Mutations in a minibinder against the ribonuclease P protein component

A tyrosine on a helix of the ribonuclease P protein component marks the site studied here, where nearby valine and isoleucine side chains form a nonpolar patch bordered by arginines and lysines. The binder is a helical protein of 65 residues. All structures and binding effects are computed and await experimental testing.

Target: MLAGAHRITAGDDYKLVVRRGVRIVGPHLVTYLRRNPEKAPARFGFIVAKSIGGAVRRNRVRRRLKAASFALLGSTRPGTDVVIRALPSSTDAPWSILHAELSDALEKFQRTSGPSGAGKNQATIRLDR

Starting binder: QEEERELSEEERKEMKEMMEGIFESMKEDGFVSKRMERQFASLTPKMDENMNEDMFDDFFDLLSQ

Folding the sequences together gives this model.
């Protein structure tokens, strides 16, 4: 279970990640990432809209994304805020595919943002290449 | 800073879906007060009629109270 210290808890933090973060677009997820050096642990937020399906399906997708985030904590640099938006196709994707897509997004972000983590303007990166 | 422009229909739908999805996730995690629920409920009809960037920003301000 993804602990509360690893959850984004404030609207301002969601706003910063969505508005100012790097956006990485995959076939099942859109991942927004931003360096936040004042917040020591890596933190995750989730966007699962009603277009995904009914409440049971949305809760399942959210749980699977939380589990994937928990599995990737060890490879996520501290001071990283991550917001994961589920696309409709995510409801039918295997867990391993969602996990791999999130892992790829984290890897690309950590490679392109550099060690200093200086804030960059909004950018969009596509994973399907 | 931000360049002001009219939102496309697709962009309006995306913003609405993000607001709803963020709110539900925060509510499930216990970060939403009754005041926040009332304020979001009052925003919902306006989202369906006339989504804009100011409303998106107001949503995040609502969640930061």
């Amino acid at each position: 279970m993804l602990a509360g210290a690893h959850r984004i808890t404030a609207g301002d933090d969601y706003k910063l990640v969505v508005r100012r973060g790097v956006r990485i677009v995959g076939p099942h997820l859109v991942t927004y990432l931003r360096r936040n050096p004042e917040k020591a642990p890596a933190r995750f937020g989730f966007i699962v809209a009603k277009s995904i399906g009914g409440a049971v399906r949305r809760n399942r997708v959210r749980r699977r994304l939380k589990a994937a985030s928990f599995a990737l904590l060890g490879s996520t640099r501290p001071g990283t805020d991550v917001v994961i938006r589920a696309l409709p196709s995510s409801t039918d994707a295997p867990w391993s595919i969602l996990h791999a897509e999130l892992s790829d997004a984290l890897e690309k972000f950590q490679r392109t943002s550099g060690p200093s983590g200086a804030g960059k303007n909004q950018a969009t990166i596509r994973l399907d290449r | 800073q931000e360049e002001e422009r009219e939102l496309s229909e697709e962009e309006r739908k995306e913003m609405k879906e993000m607001m709803e999805g963020i709110f539900e996730s925060m509510k499930e995690d216990g970060f939403v007060s009754k005041r926040m629920e009332r304020q979001f409920a009052s925003l919902t009809p306006k989202m369906d009629e006339n989504m804009n960037e100011d409303m998106f920003d107001d949503f995040f301000d609502l969640l930061s109270q």

Each design is built from, and compared with, the best one so far, called the reference. Mutated residues belong to the binder, and their contact partners to the target.

The first design carries M26I in helix 1, where methionine touches target Ala10 and Tyr14. In the modelled complex it binds more favorably, becoming the reference. Ile26 keeps only Tyr14, and neighboring binder residues lose contacts with target Arg62, so the contacts leave the gain unexplained.

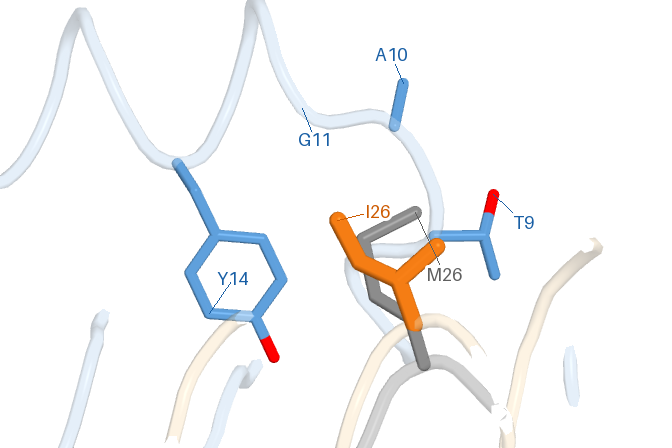
M26I near target Ala10 and Tyr14, with the old side chain gray, the new one orange and target residues blue. Dashes in these pictures mark polar contacts in a single prediction; only those that persist from model to model count as bonds in the text.

The next design combines M18I, I26L and S64A. Met18 touches Val18 and Tyr32, Ile26 touches Tyr14, and Ser64 in helix 3 hydrogen-bonds to Asp12. The changes are predicted to hurt binding. Ile18 exchanges Tyr32 for Ile47, Leu26 shifts to Thr9, and Ala64 has no lasting partner. Losing the serine hydroxyl may contribute.

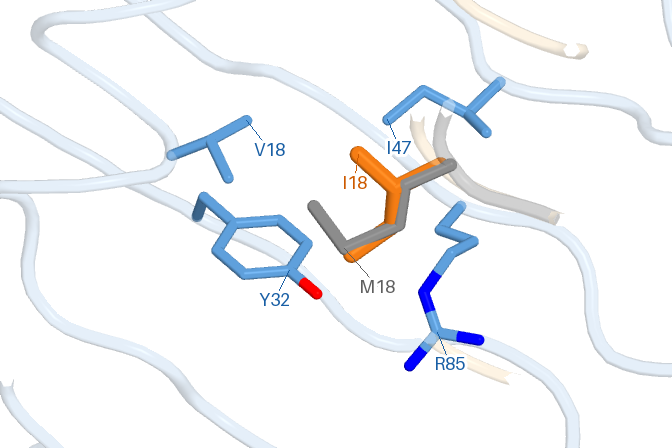
M18I beside target Val18, Tyr32 and Ile47.

E20P, F60L and L63F replace a glutamate grazing Ala49 and Lys50, a phenylalanine against Tyr14 and Lys15, and a leucine on Gly11. Predicted binding is reduced. Leu60 loses Tyr14, although Phe63 makes a backbone hydrogen bond to Gly11. Proline may also distort helix 1, where binder Glu17 loses its contacts.

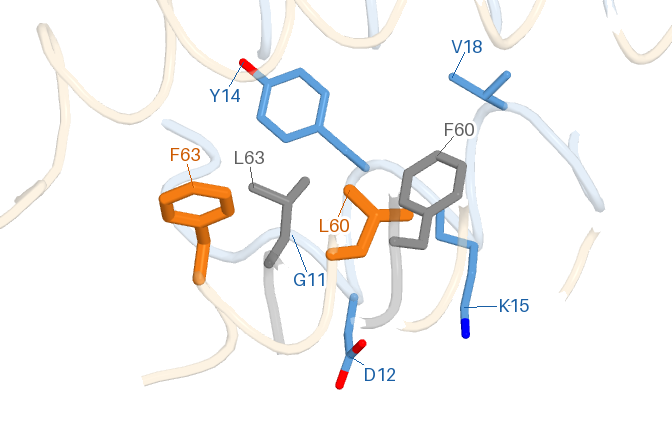
F60L and L63F near target Gly11, Tyr14 and Lys15.

E17L, G30E and F60W alter Glu17, which touches Ala49 and hydrogen-bonds to Ser51, a loop glycine skimming Thr9, and Phe60 against Tyr14 and Lys15. The variant binds far less favorably in the model, which finds no reliable placement. Leucine cannot supply the hydrogen bond, and the loop may need glycine's flexibility.

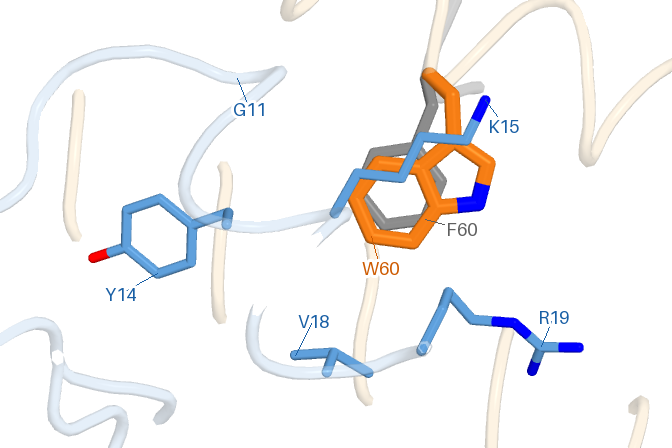
F60W near target Tyr14, Lys15 and Val18.

E20Y, S25W and F60D change the glutamate near Lys50, a serine hydrogen-bonded to the Phe46 backbone, and the ring against Tyr14. They are predicted to hurt binding severely, leaving the arrangement uncertain. Tryptophan probably crowds the serine's space, while aspartate brings charge to a nonpolar contact.

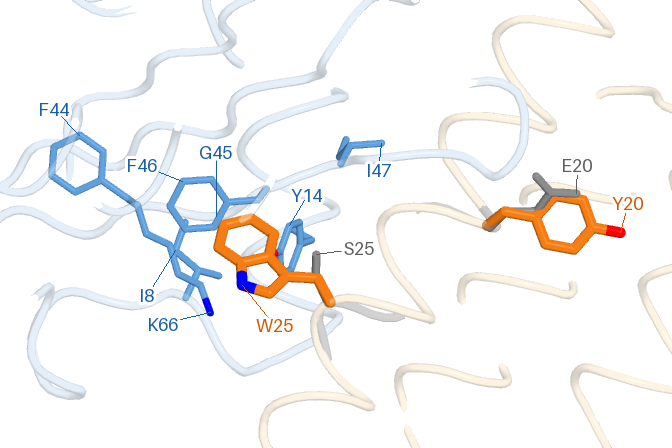
S25W and E20Y, overlaid on the earlier design's pose, near target Phe46 and Ile47.

E14R, E17K and F56S affect Glu14, salt-bridged to Arg23 and Arg85, Glu17 beside Ser51, and Phe56 against Arg19. Computed binding is greatly reduced, and no dependable complex emerges. Two charge reversals facing a basic surface plausibly cause repulsion.

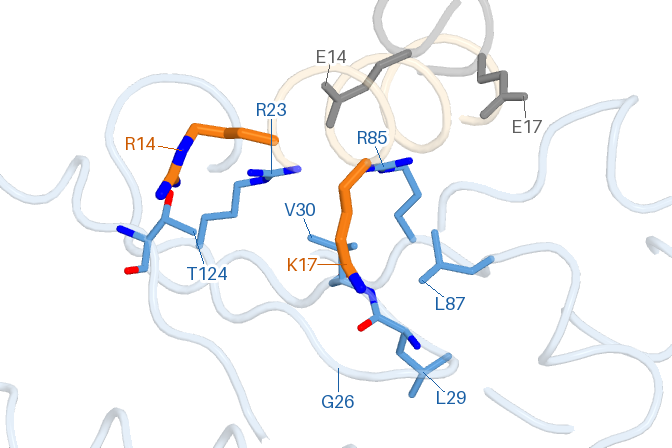
E17K and E14R, overlaid on the earlier design's pose, near target Arg23 and Arg85.

M18W, D29Y and E53D replace the methionine on Val18 and Tyr32, an aspartate paired with Arg7 and Lys66, and a glutamate paired with Arg19. The modelled variant binds much less favorably and cannot be positioned with confidence. Tryptophan may be too bulky here, and tyrosine cannot form the salt bridges.

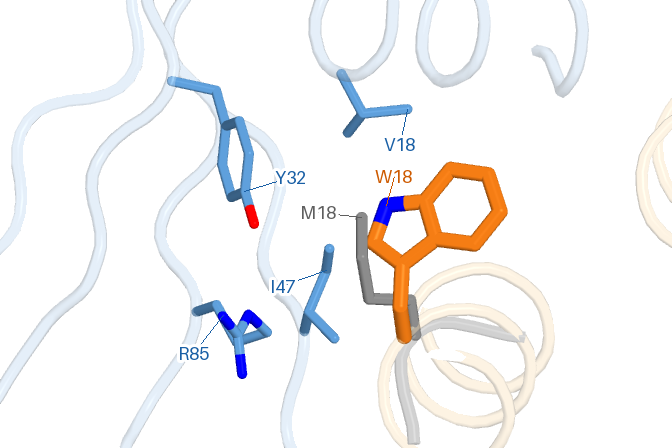
M18W, overlaid on the earlier design's pose, near target Val18, Tyr32 and Ile47.

S25G, D57E and F60A alter the serine bonded to Phe46, an aspartate paired with Arg19, and the ring on Tyr14 and Lys15. The changes are expected to hurt binding greatly. Gly25 loses the hydrogen bond, Glu57 switches to Lys15, and Ala60 reaches only Gly11. The two truncations likely leave the interface underpacked.

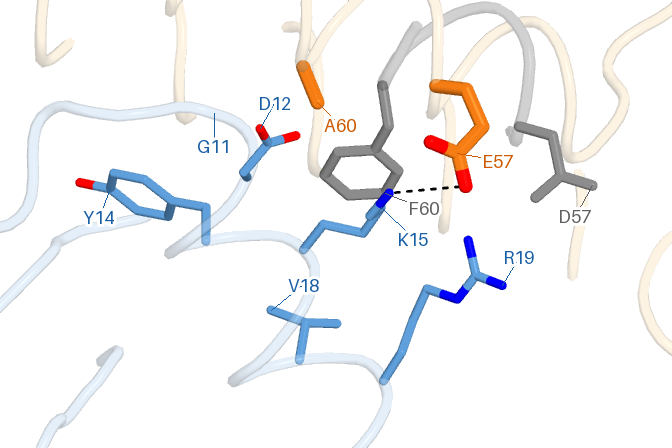
F60A and D57E near target Tyr14, Lys15 and Arg19.

F56Y, F60A and L63W change helix 3 residues resting on Arg19, on Tyr14 and Lys15, and on Gly11, respectively. Predicted binding falls sharply, with no trustworthy geometry. Removing the ring at position 60 is again a possible cause, though not an isolated one.

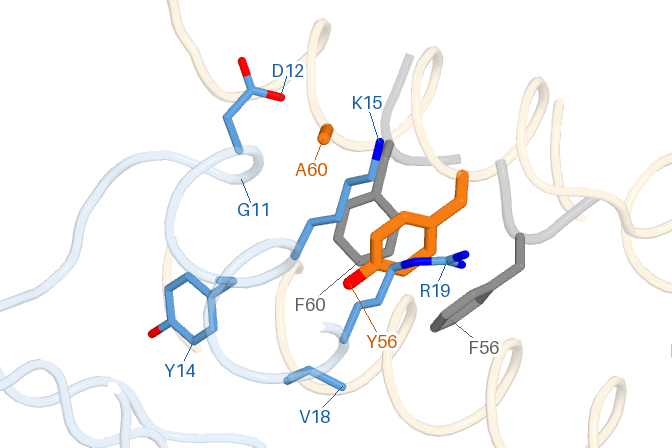
F60A and F56Y near target Tyr14, Lys15 and Arg19.

G21A, I26D and F60Y affect a glycine lying lightly along the stretch from Phe46 to Ala49, and two residues touching Tyr14. The variant binds far less favorably in the calculation, and its position is unresolved. An added methyl may hold helix 1 off the target, and aspartate is ill suited to packing on tyrosine.

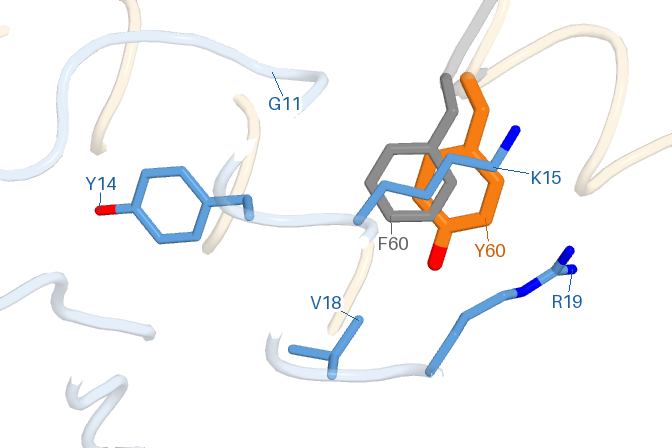
F60Y, overlaid on the earlier design's pose, near target Tyr14 and Lys15.

E17D, T44E and F60W modify the glutamate at Ala49 and Ser51, a helix 2 threonine without a regular partner, and the ring on Tyr14 and Lys15. They are predicted to help binding, and this design becomes the reference. Asp17 and Trp60 preserve the existing contacts, while Glu44 adds a salt bridge to Lys50 that may explain the gain. The earlier loss with F60W therefore probably reflects its companion mutations.

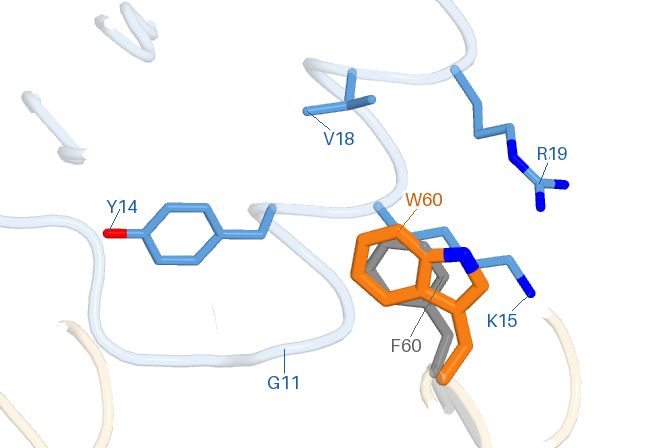
F60W beside target Tyr14, Lys15 and Val18.

E20V, S25N and L63Y replace Glu20, now touching Lys50 and hydrogen-bonded to its backbone, the serine at Phe46, and the leucine on Gly11. Computed binding is greatly reduced, without a credible placement. Valine cannot make the side-chain hydrogen bond, and asparagine may not fit where serine does.

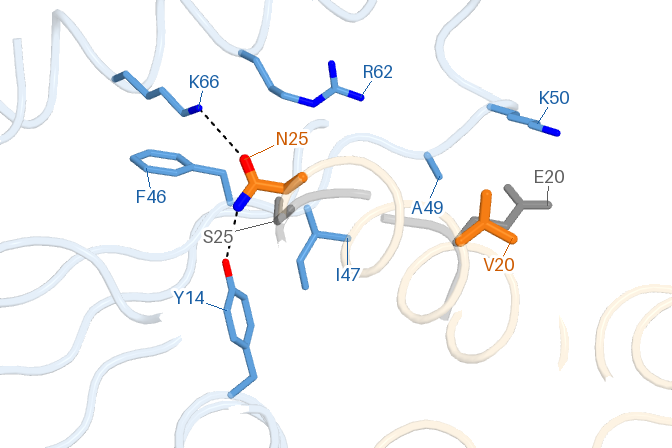
S25N and E20V near target Phe46, Ala49 and Lys50.

E3A, I26L and F31K alter the isoleucine on Tyr14 and two loop residues lacking persistent contacts. The modelled variant binds more favorably and becomes the reference. Ala3 stays unengaged, Leu26 spans Thr9 and Tyr14, and Lys31 touches Thr9. This packing may outweigh the contacts that binder Asp29 loses, including its salt bridge to Lys66.

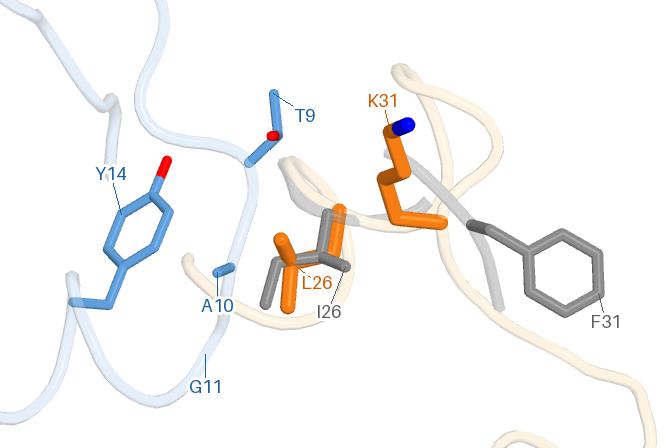
I26L and F31K near target Thr9, Ala10 and Tyr14.

E14F, E24L and K31R change the glutamate paired with Arg23 and Arg85, another paired with Arg58, and the lysine on Thr9. They are predicted to hurt binding severely. Phe14 lies against Arg85, Leu24 touches Lys50, and Arg31 retains Thr9. The new packing apparently cannot replace the lost salt bridges.

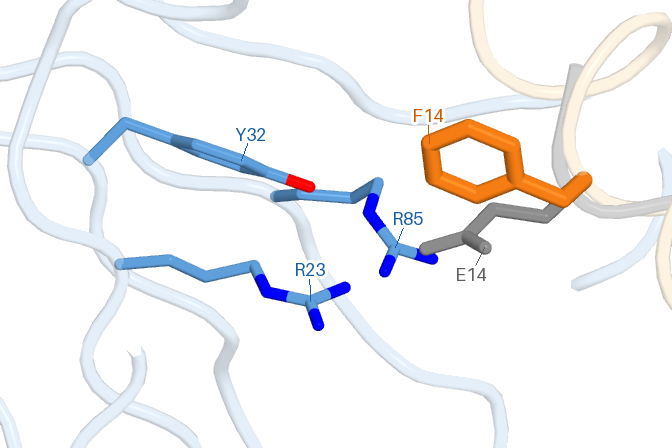
E14F beside target Arg23, Tyr32 and Arg85.

M36Q changes a helix 2 methionine with no sustained target contact. Predicted binding is essentially unchanged, and the reference stands. Gln36 is equally unengaged, consistent with a position outside the interface.

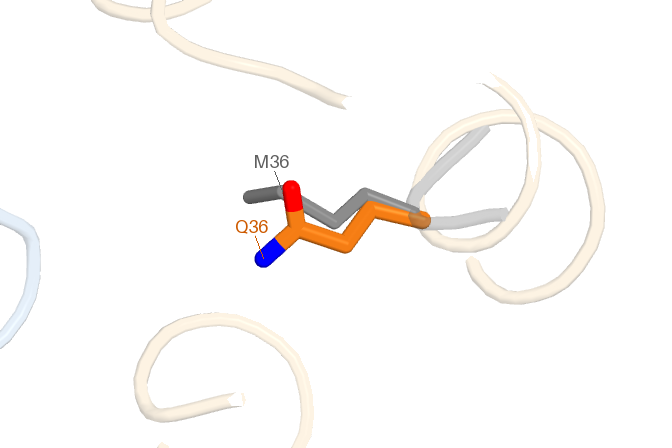
M36Q, with no target residue close enough to draw.

M18I, I22V and D57N replace the methionine on Val18, an isoleucine on Tyr14 and Ile47, and the aspartate paired with Arg19. This variant binds more favorably in the model and becomes the reference. Ile18 adds Ile47, Val22 keeps both partners, and Asn57 hydrogen-bonds to Arg19. Binder Asp17 and Glu53 gain salt bridges to Arg85 and Arg19, respectively. The compact branched pair may seat helix 1 better, although no mutation is tested alone.

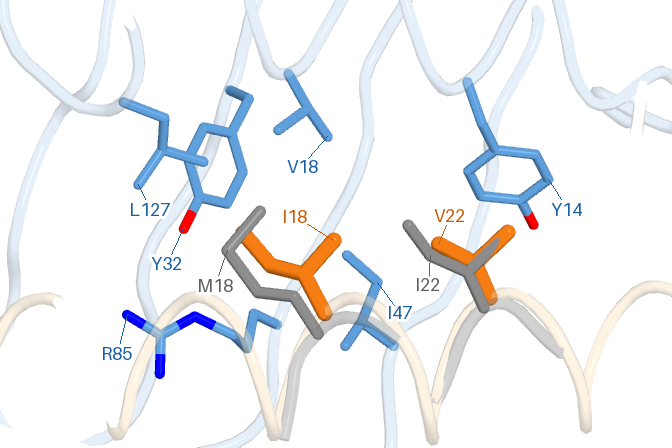
M18I and I22V near target Tyr14, Val18 and Ile47.

E20Q, V22F and N57E alter the glutamate at Ala49 and Lys50, the valine on Tyr14 and Ile47, and the asparagine at Arg19. The changes are expected to hurt binding greatly. Gln20 loses its hydrogen bond, Phe22 trades Ile47 for Gly11, and Glu57 pairs with Lys15 and Arg19. The larger ring may displace helix 1, since binder Lys13 and Glu24 lose Ser51 and Arg62, respectively.

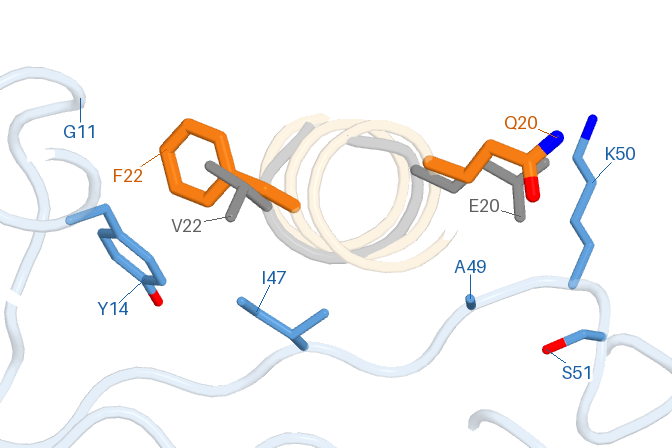
V22F and E20Q near target Tyr14, Ile47 and Lys50.

The best design overall is the one that introduces M18I, I22V and D57N, while retaining E3A, E17D, M26L, F31K, T44E and F60W. Its predicted binding is far better than that of the start, and its interface is modelled with confidence.

Final binder: QEAERELSEEERKEMKDIMEGVFESLKEDGKVSKRMERQFASLEPKMDENMNEDMFNDFWDLLSQ

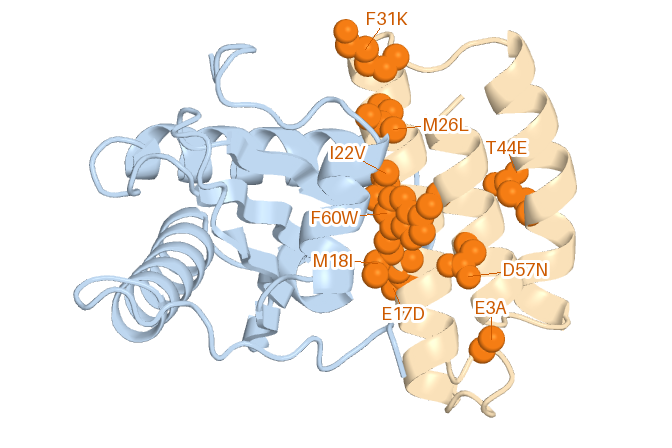
The final complex, with the target pale blue, the binder pale orange and side chains differing from the start as orange spheres.

The predictions favor moderately sized aliphatic side chains at binder positions 18, 22 and 26 and a large aromatic at 60, together covering target Tyr14, Val18 and Ile47. Binder Gly21 and Ser25 are best kept small, with the serine hydroxyl bonding to the target's Phe46 backbone. Around this core, they favor acids at binder positions 14, 17, 20, 24, 28, 29, 44 and 53 facing the target's arginines and lysines. On helix 3, binder Phe56 and Asn57 meet Arg19, Leu63 covers Gly11, and Ser64 bonds to Asp12.

Because most mutations come in groups, individual preferences remain inferences. The predictions argue against reversing or removing the helix 1 acids that face arginines, putting bulky rings at binder positions 18, 22 or 25, placing charge at 26, and shrinking the aromatic at 60.